Student: The target is the bacterial addiction module toxin RelE.

Target sequence: MKQIRKLVFYKTYFFEFFERQEKKVKEKIDFGLYLLQYVNQLPGKYVGSTKEKNLFYLRIKQGSDIYRIFFCYDEDKIVVIMNGLTKKSQKIPENEIDKAISIKKQYFDEK

Starting minibinder: QSLEELIAELFAAMGVGADAYKELKKVRKEALEEGGEEEDEDDEGGYSVYDRIFDAAFEIAYKESKEYREKAGVKLLAEYLKQNQ

Structure prediction before any mutation:
């Protein structure tokens, strides 16, 4: 099966978060990102959307924690922006979404 | 197409047996019969049908596919390091 999209990790935002996580969490995030590269469907039903155009998140749940990997599309690329972490039954903090929006704009301004 | 169908195609490429697809369909059926929601609209901490399928697929791939374990970890790490050199 052929890779449909390529992951791009913008600067070190994702890496800084990812390296601190427990092994199981790293593996689940890894699996989710792997799937995202080979799925030709839009993210709606299988990933979360935000109020910002072209800003989505992959939702990974482990125990009582919800990890959201924010990403956007740039042609045939998936640009991985950052991670957010909340407890189950908590909404995404608005400052996490605002941060992701800011980083996305930085990416498109510099490319 | 459903998440389990897409994963089943990837499973074939990962050397995971055909029974894995049947297991994912069973997980979906059981989750819906228990009143599970298809997706998590508000991130209220629900455990959606999507979440159940995702976790089942992850466990199957990780336990049954040496090829996935080697490719996912090595491939993603290698791509990540190349982009951040």
């Amino acid at each position: 099966m052929k890779q449909i999209r390529k992951l791009v990790f913008y600067k070190t935002y994702f890496f800084e978060f990812f390296e601190r996580q427990e092994k199981k969490v790293k593996e689940k995030i890894d699996f989710g990102l792997y799937l995202l590269q080979y799925v030709n469907q839009l993210p709606g039903k299988y990933v979360g959307s935000t109020k910002e155009k072209n800003l989505f998140y992959l939702r990974i749940k482990q125990g009582s924690d919800i990890y959201r990997i924010f990403f956007c599309y740039d042609e045939d690329k998936i640009v991985v922006i950052m991670n957010g972490l909340t407890k189950k039954s908590q909404k995404i903090p608005e400052n996490e979404i605002d941060k992701a929006i800011s980083i996305k704009k930085q990416y498109f301004d510099e490319k | 197409q459903s998440l389990e169908e897409l994963i089943a195609e990837l499973f074939a490429a990962m050397g995971v047996g055909a029974d894995a697809y049947k297991e994912l369909k069973k997980v979906r059926k059981e989750a819906l019969e228990e009143g599970g929601e298809e997706e998590d609209e508000d991130d209220e901490g629900g455990y959606s049908v999507y979440d159940r399928i995702f976790d089942a697929a992850f466990e199957i791939a990780y336990k049954e596919s040496k090829e996935y374990r080697e490719k996912a970890g090595v491939k993603l790490l290698a791509e990540y390091l190349k982009q951040n050199q």

Tutor: All structures and binding outcomes here are computed predictions, and none comes from an assay.

Student: Might you tell me if R28Y with Y68M makes this a weaker binder?

Tutor: Not weaker, just equivalent in the prediction. Binder Arg28 sits near the like-charged target Lys45, whereas Tyr28 has no lasting contact. Binder Met68 rests against target Phe31 and Tyr34, as the tyrosine does. The starting design remains the template, the best so far, on which the next step builds.

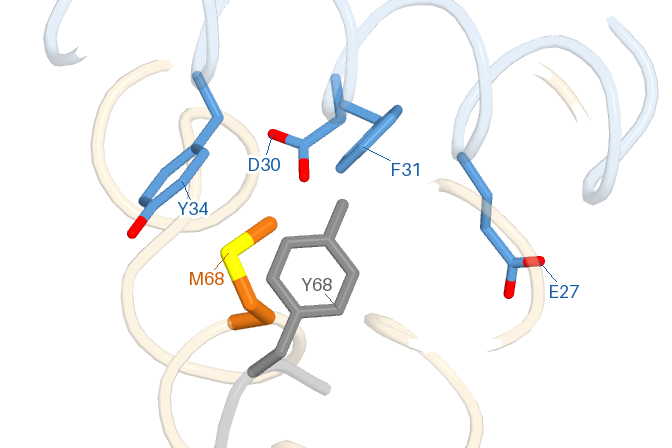
Y68M near target Glu27, Asp30, Phe31 and Tyr34, with the old side chain gray, the new one orange and target residues blue. Here and below, any dashes link polar atoms that lie close in one sampled model; only those that persist from model to model count as bonds in the text.

Student: Is it true that the K71N variant binds more poorly than the template?

Tutor: No, it is predicted to bind more strongly and becomes the template. In binder helix 4, Lys71 has no steady partner and Asn71 only grazes target Asp30. The benefit may be indirect: binder Leu10 and Ala13 gain packing against target Phe31 and Tyr38, respectively.

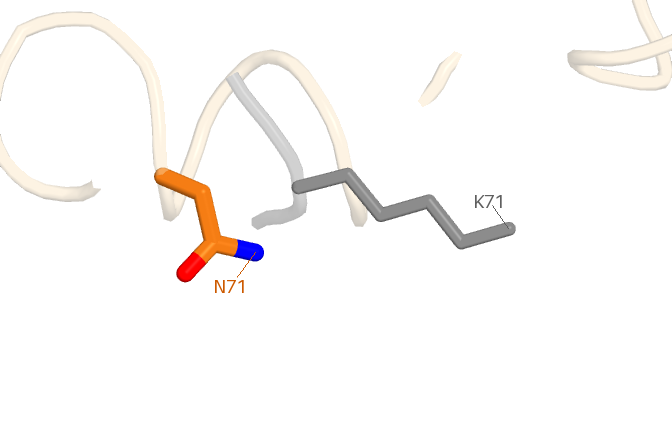
K71N, with the old binder laid onto the new pose.

Student: Would E67A bind better or worse?

Tutor: Worse than the template, as modelled. Neither residue at this helix 4 position holds onto the target, so local contacts don't explain it. Elsewhere, binder Leu10 loses its packing against target Phe31.

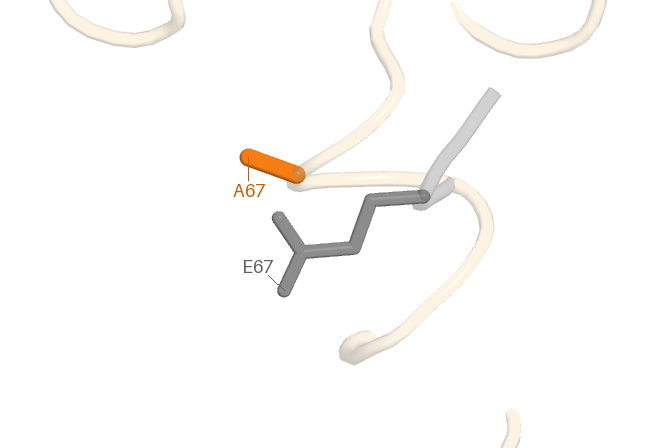
E67A, with no target residue close enough to draw.

Student: Do A12E and G46E make it a weaker binder?

Tutor: Yes, weaker by prediction. Binder position 12 has no stable contact either way. In the binder's loop, Gly46 brushes target Lys61, while Glu46 makes a backbone hydrogen bond to it. Lost helix 1 packing against target Phe31 and Tyr38 may outweigh that bond.

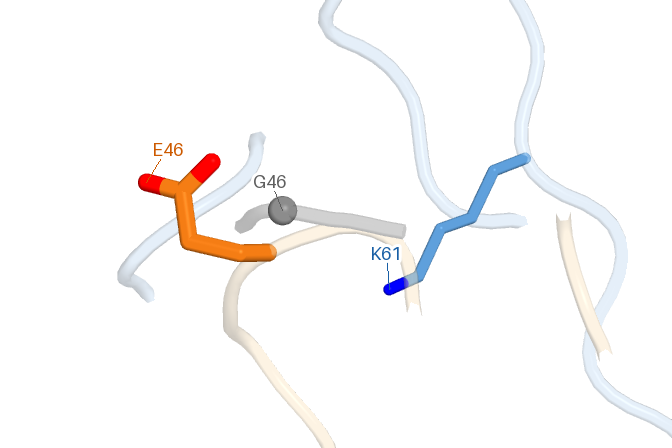
G46E near target Lys61, with the old binder overlaid on the new pose.

Student: What happens if we go with D40E and G45L?

Tutor: Predicted binding gets weaker. Both loop positions trade one faint contact for another: binder residue 40 moves from target Arg59 to Lys45, and binder residue 45 from target Lys88 to Ser89. The pose shifts, perhaps because losing glycine restricts the loop, though neither substitution is isolated.

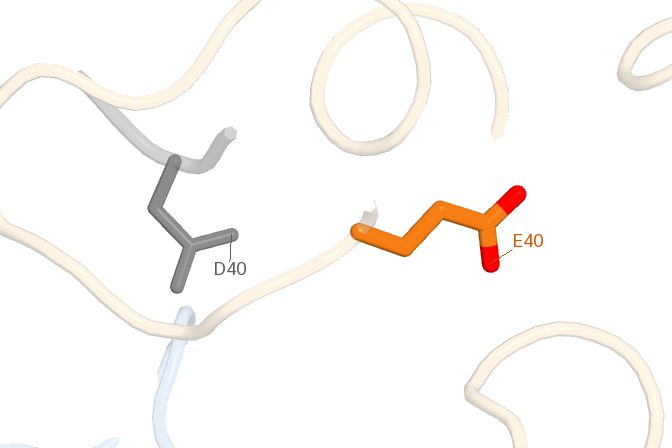
D40E, with the old binder superimposed on the new pose.

Student: I wonder whether Q1F, F58Y and Y62K weaken binding.

Tutor: They leave it equivalent, as computed, so the template stays. Binder Phe1 packs against target Gln41, Leu42 and Pro43, where glutamine only skims the surface. Target Glu27, already touching both helix 3 positions, gains a hydrogen bond from binder Tyr58 and a salt bridge from Lys62. But the pose shifts and binder Leu3 loses target Tyr46, so gains and losses may cancel.

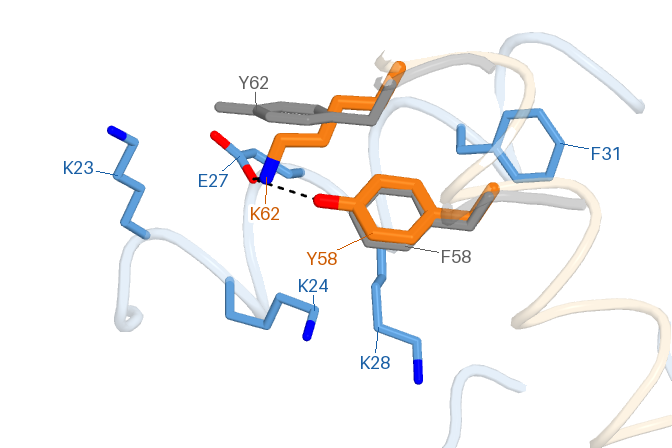
F58Y and Y62K near target Lys23, Lys24, Glu27, Lys28 and Phe31.

Student: Is it true that L10I, G46E and Y62N together bind more poorly?

Tutor: No, modelled binding is stronger, and all three enter the template. Binder Leu10 packs against target Phe31, Tyr34, Leu35 and Tyr38; Ile10 keeps only Leu35. Binder Asn62 has less contact with target Glu27 than tyrosine does, and binder position 46 still just brushes target Lys61. The gain may come from the shifted pose, in which binder Leu6, Glu9 and Ala13 engage target Tyr46, Val39 and Tyr34, respectively. No single substitution can take the credit.

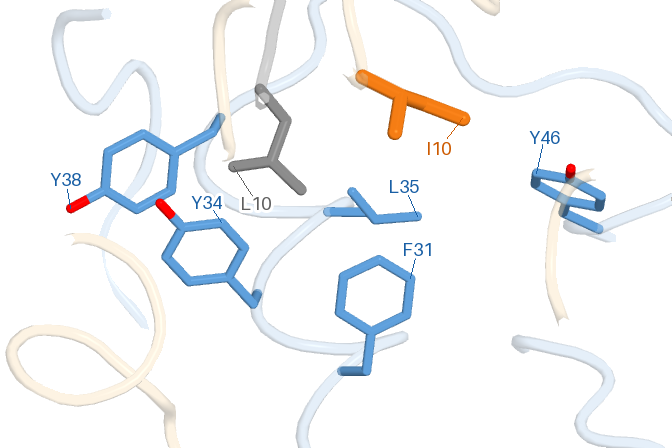
L10I near target Phe31, Tyr34, Leu35, Tyr38 and Tyr46.

Student: Would A72R bind better or worse than this template?

Tutor: Worse, the prediction says. Binder Ala72 lightly touches target Asp30 and Tyr34, and Arg72 lightly touches target Glu27 and Asp30. No salt bridge forms despite the nearby acids, and these contacts leave the loss unexplained.

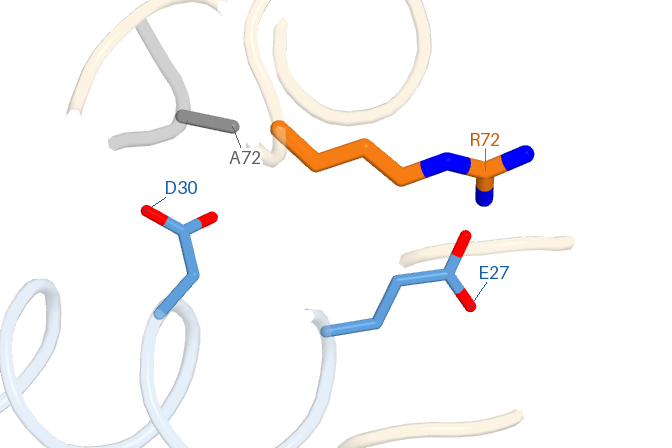
A72R near target Glu27 and Asp30, with the old binder laid onto the new pose.

Student: Do E41D, A72R and Y80E make it weaker?

Tutor: No, predicted binding is about unchanged, and the template stays. Binder Asp41 keeps the backbone hydrogen bond to target Lys45 and adds a salt bridge. That may offset Arg72, unfavorable alone, and the lost packing of binder Tyr80 against target Phe15.

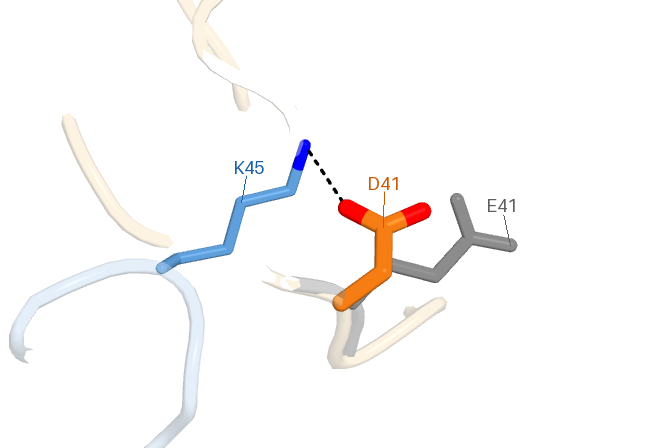
E41D beside target Lys45.

Student: What happens with A12E and G73P?

Tutor: Binding is predicted to improve, and both join the template. Binder position 12 still only grazes target Met1. At the start of binder helix 5, Gly73 hardly reaches target Asp30, whereas Pro73 nestles against target Leu7, Leu33, Tyr34 and Gln37. A rigid, nonpolar ring plausibly suits both a helix start and this largely hydrophobic patch, although the step doesn't isolate it.

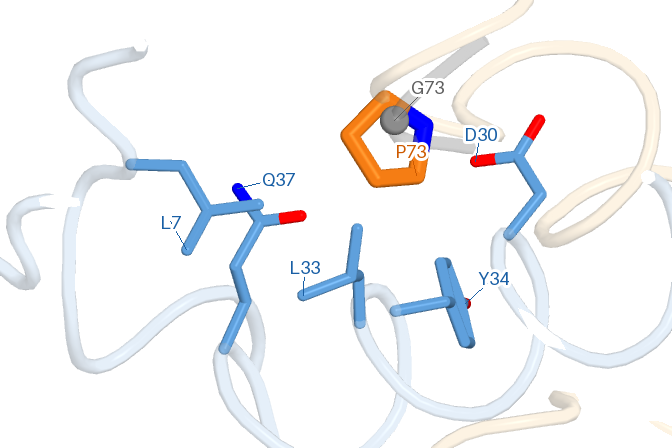
G73P near target Leu7, Asp30, Leu33, Tyr34 and Gln37.

Student: Could you tell me if I10D with P73Y weakens binding?

Tutor: Yes, it is expected to be far weaker. Binder Asp10 meets target Val39, where Ile10 meets Leu35. Binder Tyr73 leaves the proline's patch for target Phe18 and Asp30, and the pose shifts. Charge against a nonpolar surface and an oversized ring could both contribute.

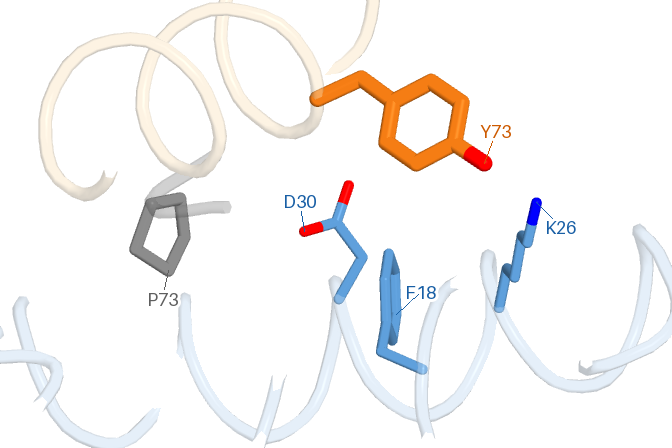
P73Y near target Phe18, Lys26 and Asp30, with the old binder overlaid on the new pose.

Student: Is it true that Y21L binds more poorly?

Tutor: No, computed binding is comparable. Neither side chain at this binder helix 2 position makes a lasting target contact, which probably explains it. The template keeps tyrosine.

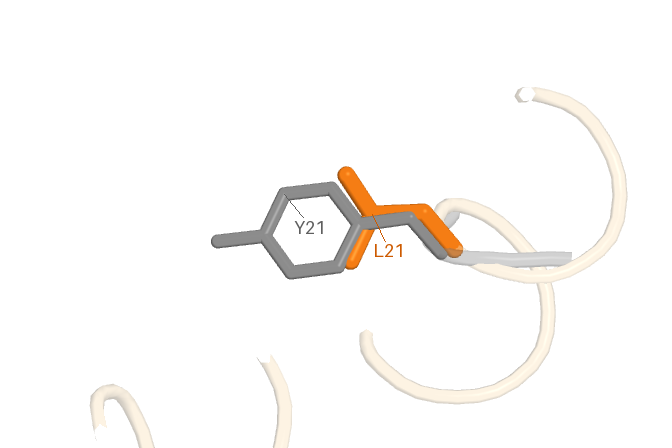
Y21L, with no target residue near enough to show.

Student: Would D40N, E41I and N71T bind better or worse?

Tutor: Worse, as modelled. Binder Asp40 packs against target Pro43 and hydrogen-bonds to the backbone of Gly44 and Lys45; Asn40 keeps only the Lys45 bond. Binder Ile41 loses the backbone pairing that Glu41 has with target Lys45, while binder position 71 stays peripheral. Removing two acids beside a lysine may loosen the loop.

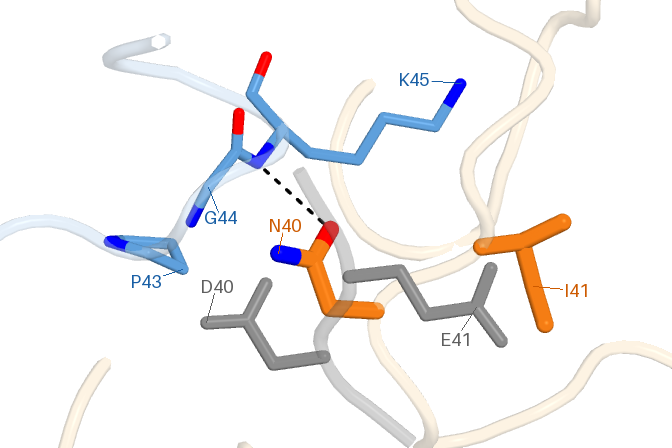
D40N and E41I near target Pro43, Gly44 and Lys45.

Student: Do E12Q and I53V make it weaker?

Tutor: No, it is essentially unchanged in the prediction, so the template stands. Before and after, binder positions 12 and 53 merely skim target Met1 and Tyr46, respectively.

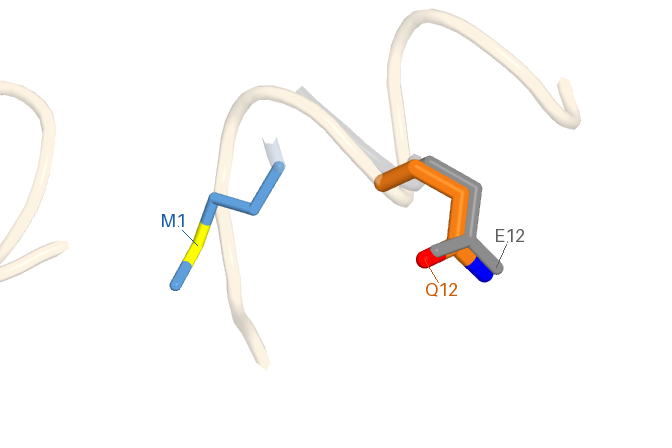
E12Q near target Met1.

Student: What happens if we go with E9F?

Tutor: Predicted binding gets far weaker. Binder Glu9 lies against target Val39 and hydrogen-bonds to the backbone of Asn40. Phenylalanine's side chain cannot make that bond and settles against target Met1 instead. The pose shifts, suggesting that the glutamate helps position helix 1.

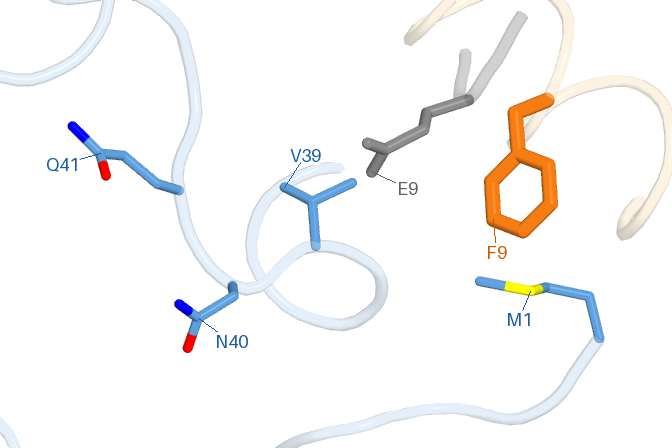
E9F near target Met1, Val39, Asn40 and Gln41.

Student: I wonder whether Q1S, E9P and D40P make a weaker binder.

Tutor: Yes, a far weaker one by prediction. Binder position 1 loses its faint contacts, Pro9 loses the bond to target Asn40, and binder Pro40 gives up target Pro43 and Gly44, holding only a backbone bond with Lys45. Proline may also distort helix 1, but the effects can't be separated.

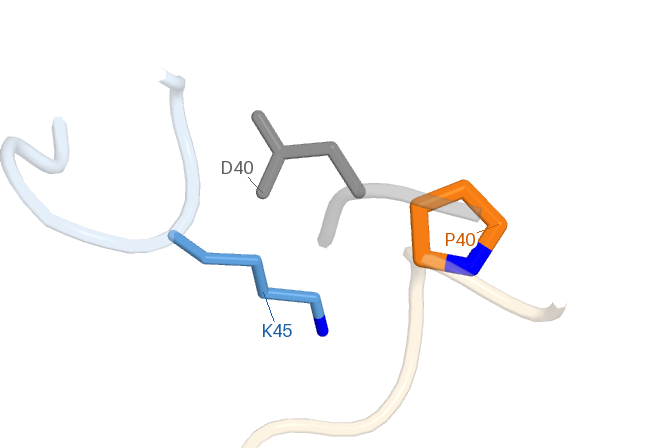
D40P near target Lys45, with the old binder superimposed on the new pose.

Student: Which design is best overall?

Tutor: The template carrying L10I, A12E, G46E, Y62N, K71N and G73P. It is predicted to bind far better than the start, with a confidently modelled interface.

Final sequence: QSLEELIAEIFEAMGVGADAYKELKKVRKEALEEGGEEEDEDDEGEYSVYDRIFDAAFEIANKESKEYRENAPVKLLAEYLKQNQ

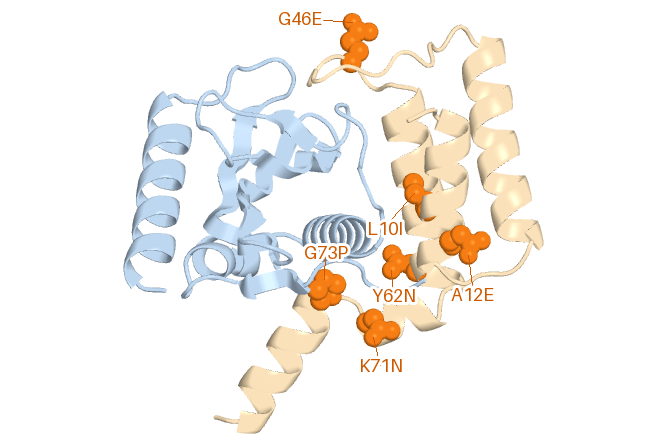
The final complex, with the target pale blue, the binder pale orange and side chains that differ from the start as orange spheres.

Student: What does this target want from a binder?

Tutor: The predictions favor a nonpolar center bordered by acids. Binder Phe54, Phe58 and Tyr68 surround target Phe31, while binder Asp51, Asp55 and Glu59 pair with target Lys61, Lys28 and Lys24. Of these binder positions, only 58 and 68 are varied, and they appear to tolerate tyrosine and methionine, respectively.

Favored designs also have a hydrogen-bonding glutamate at binder position 9, an aliphatic side chain at 10 against target Leu35, and a compact proline at 73 against target Leu33 and Tyr34. The binder's acidic loop, Asp40 to Glu44, complements target Lys45, Arg59 and Arg68.

The predictions disfavor Phe9, Ala67 and Arg72 as single binder substitutions. They also disfavor combinations that put proline at 9, pair a charge at 10 with a bulky ring at 73, or strip the acids from 40 and 41.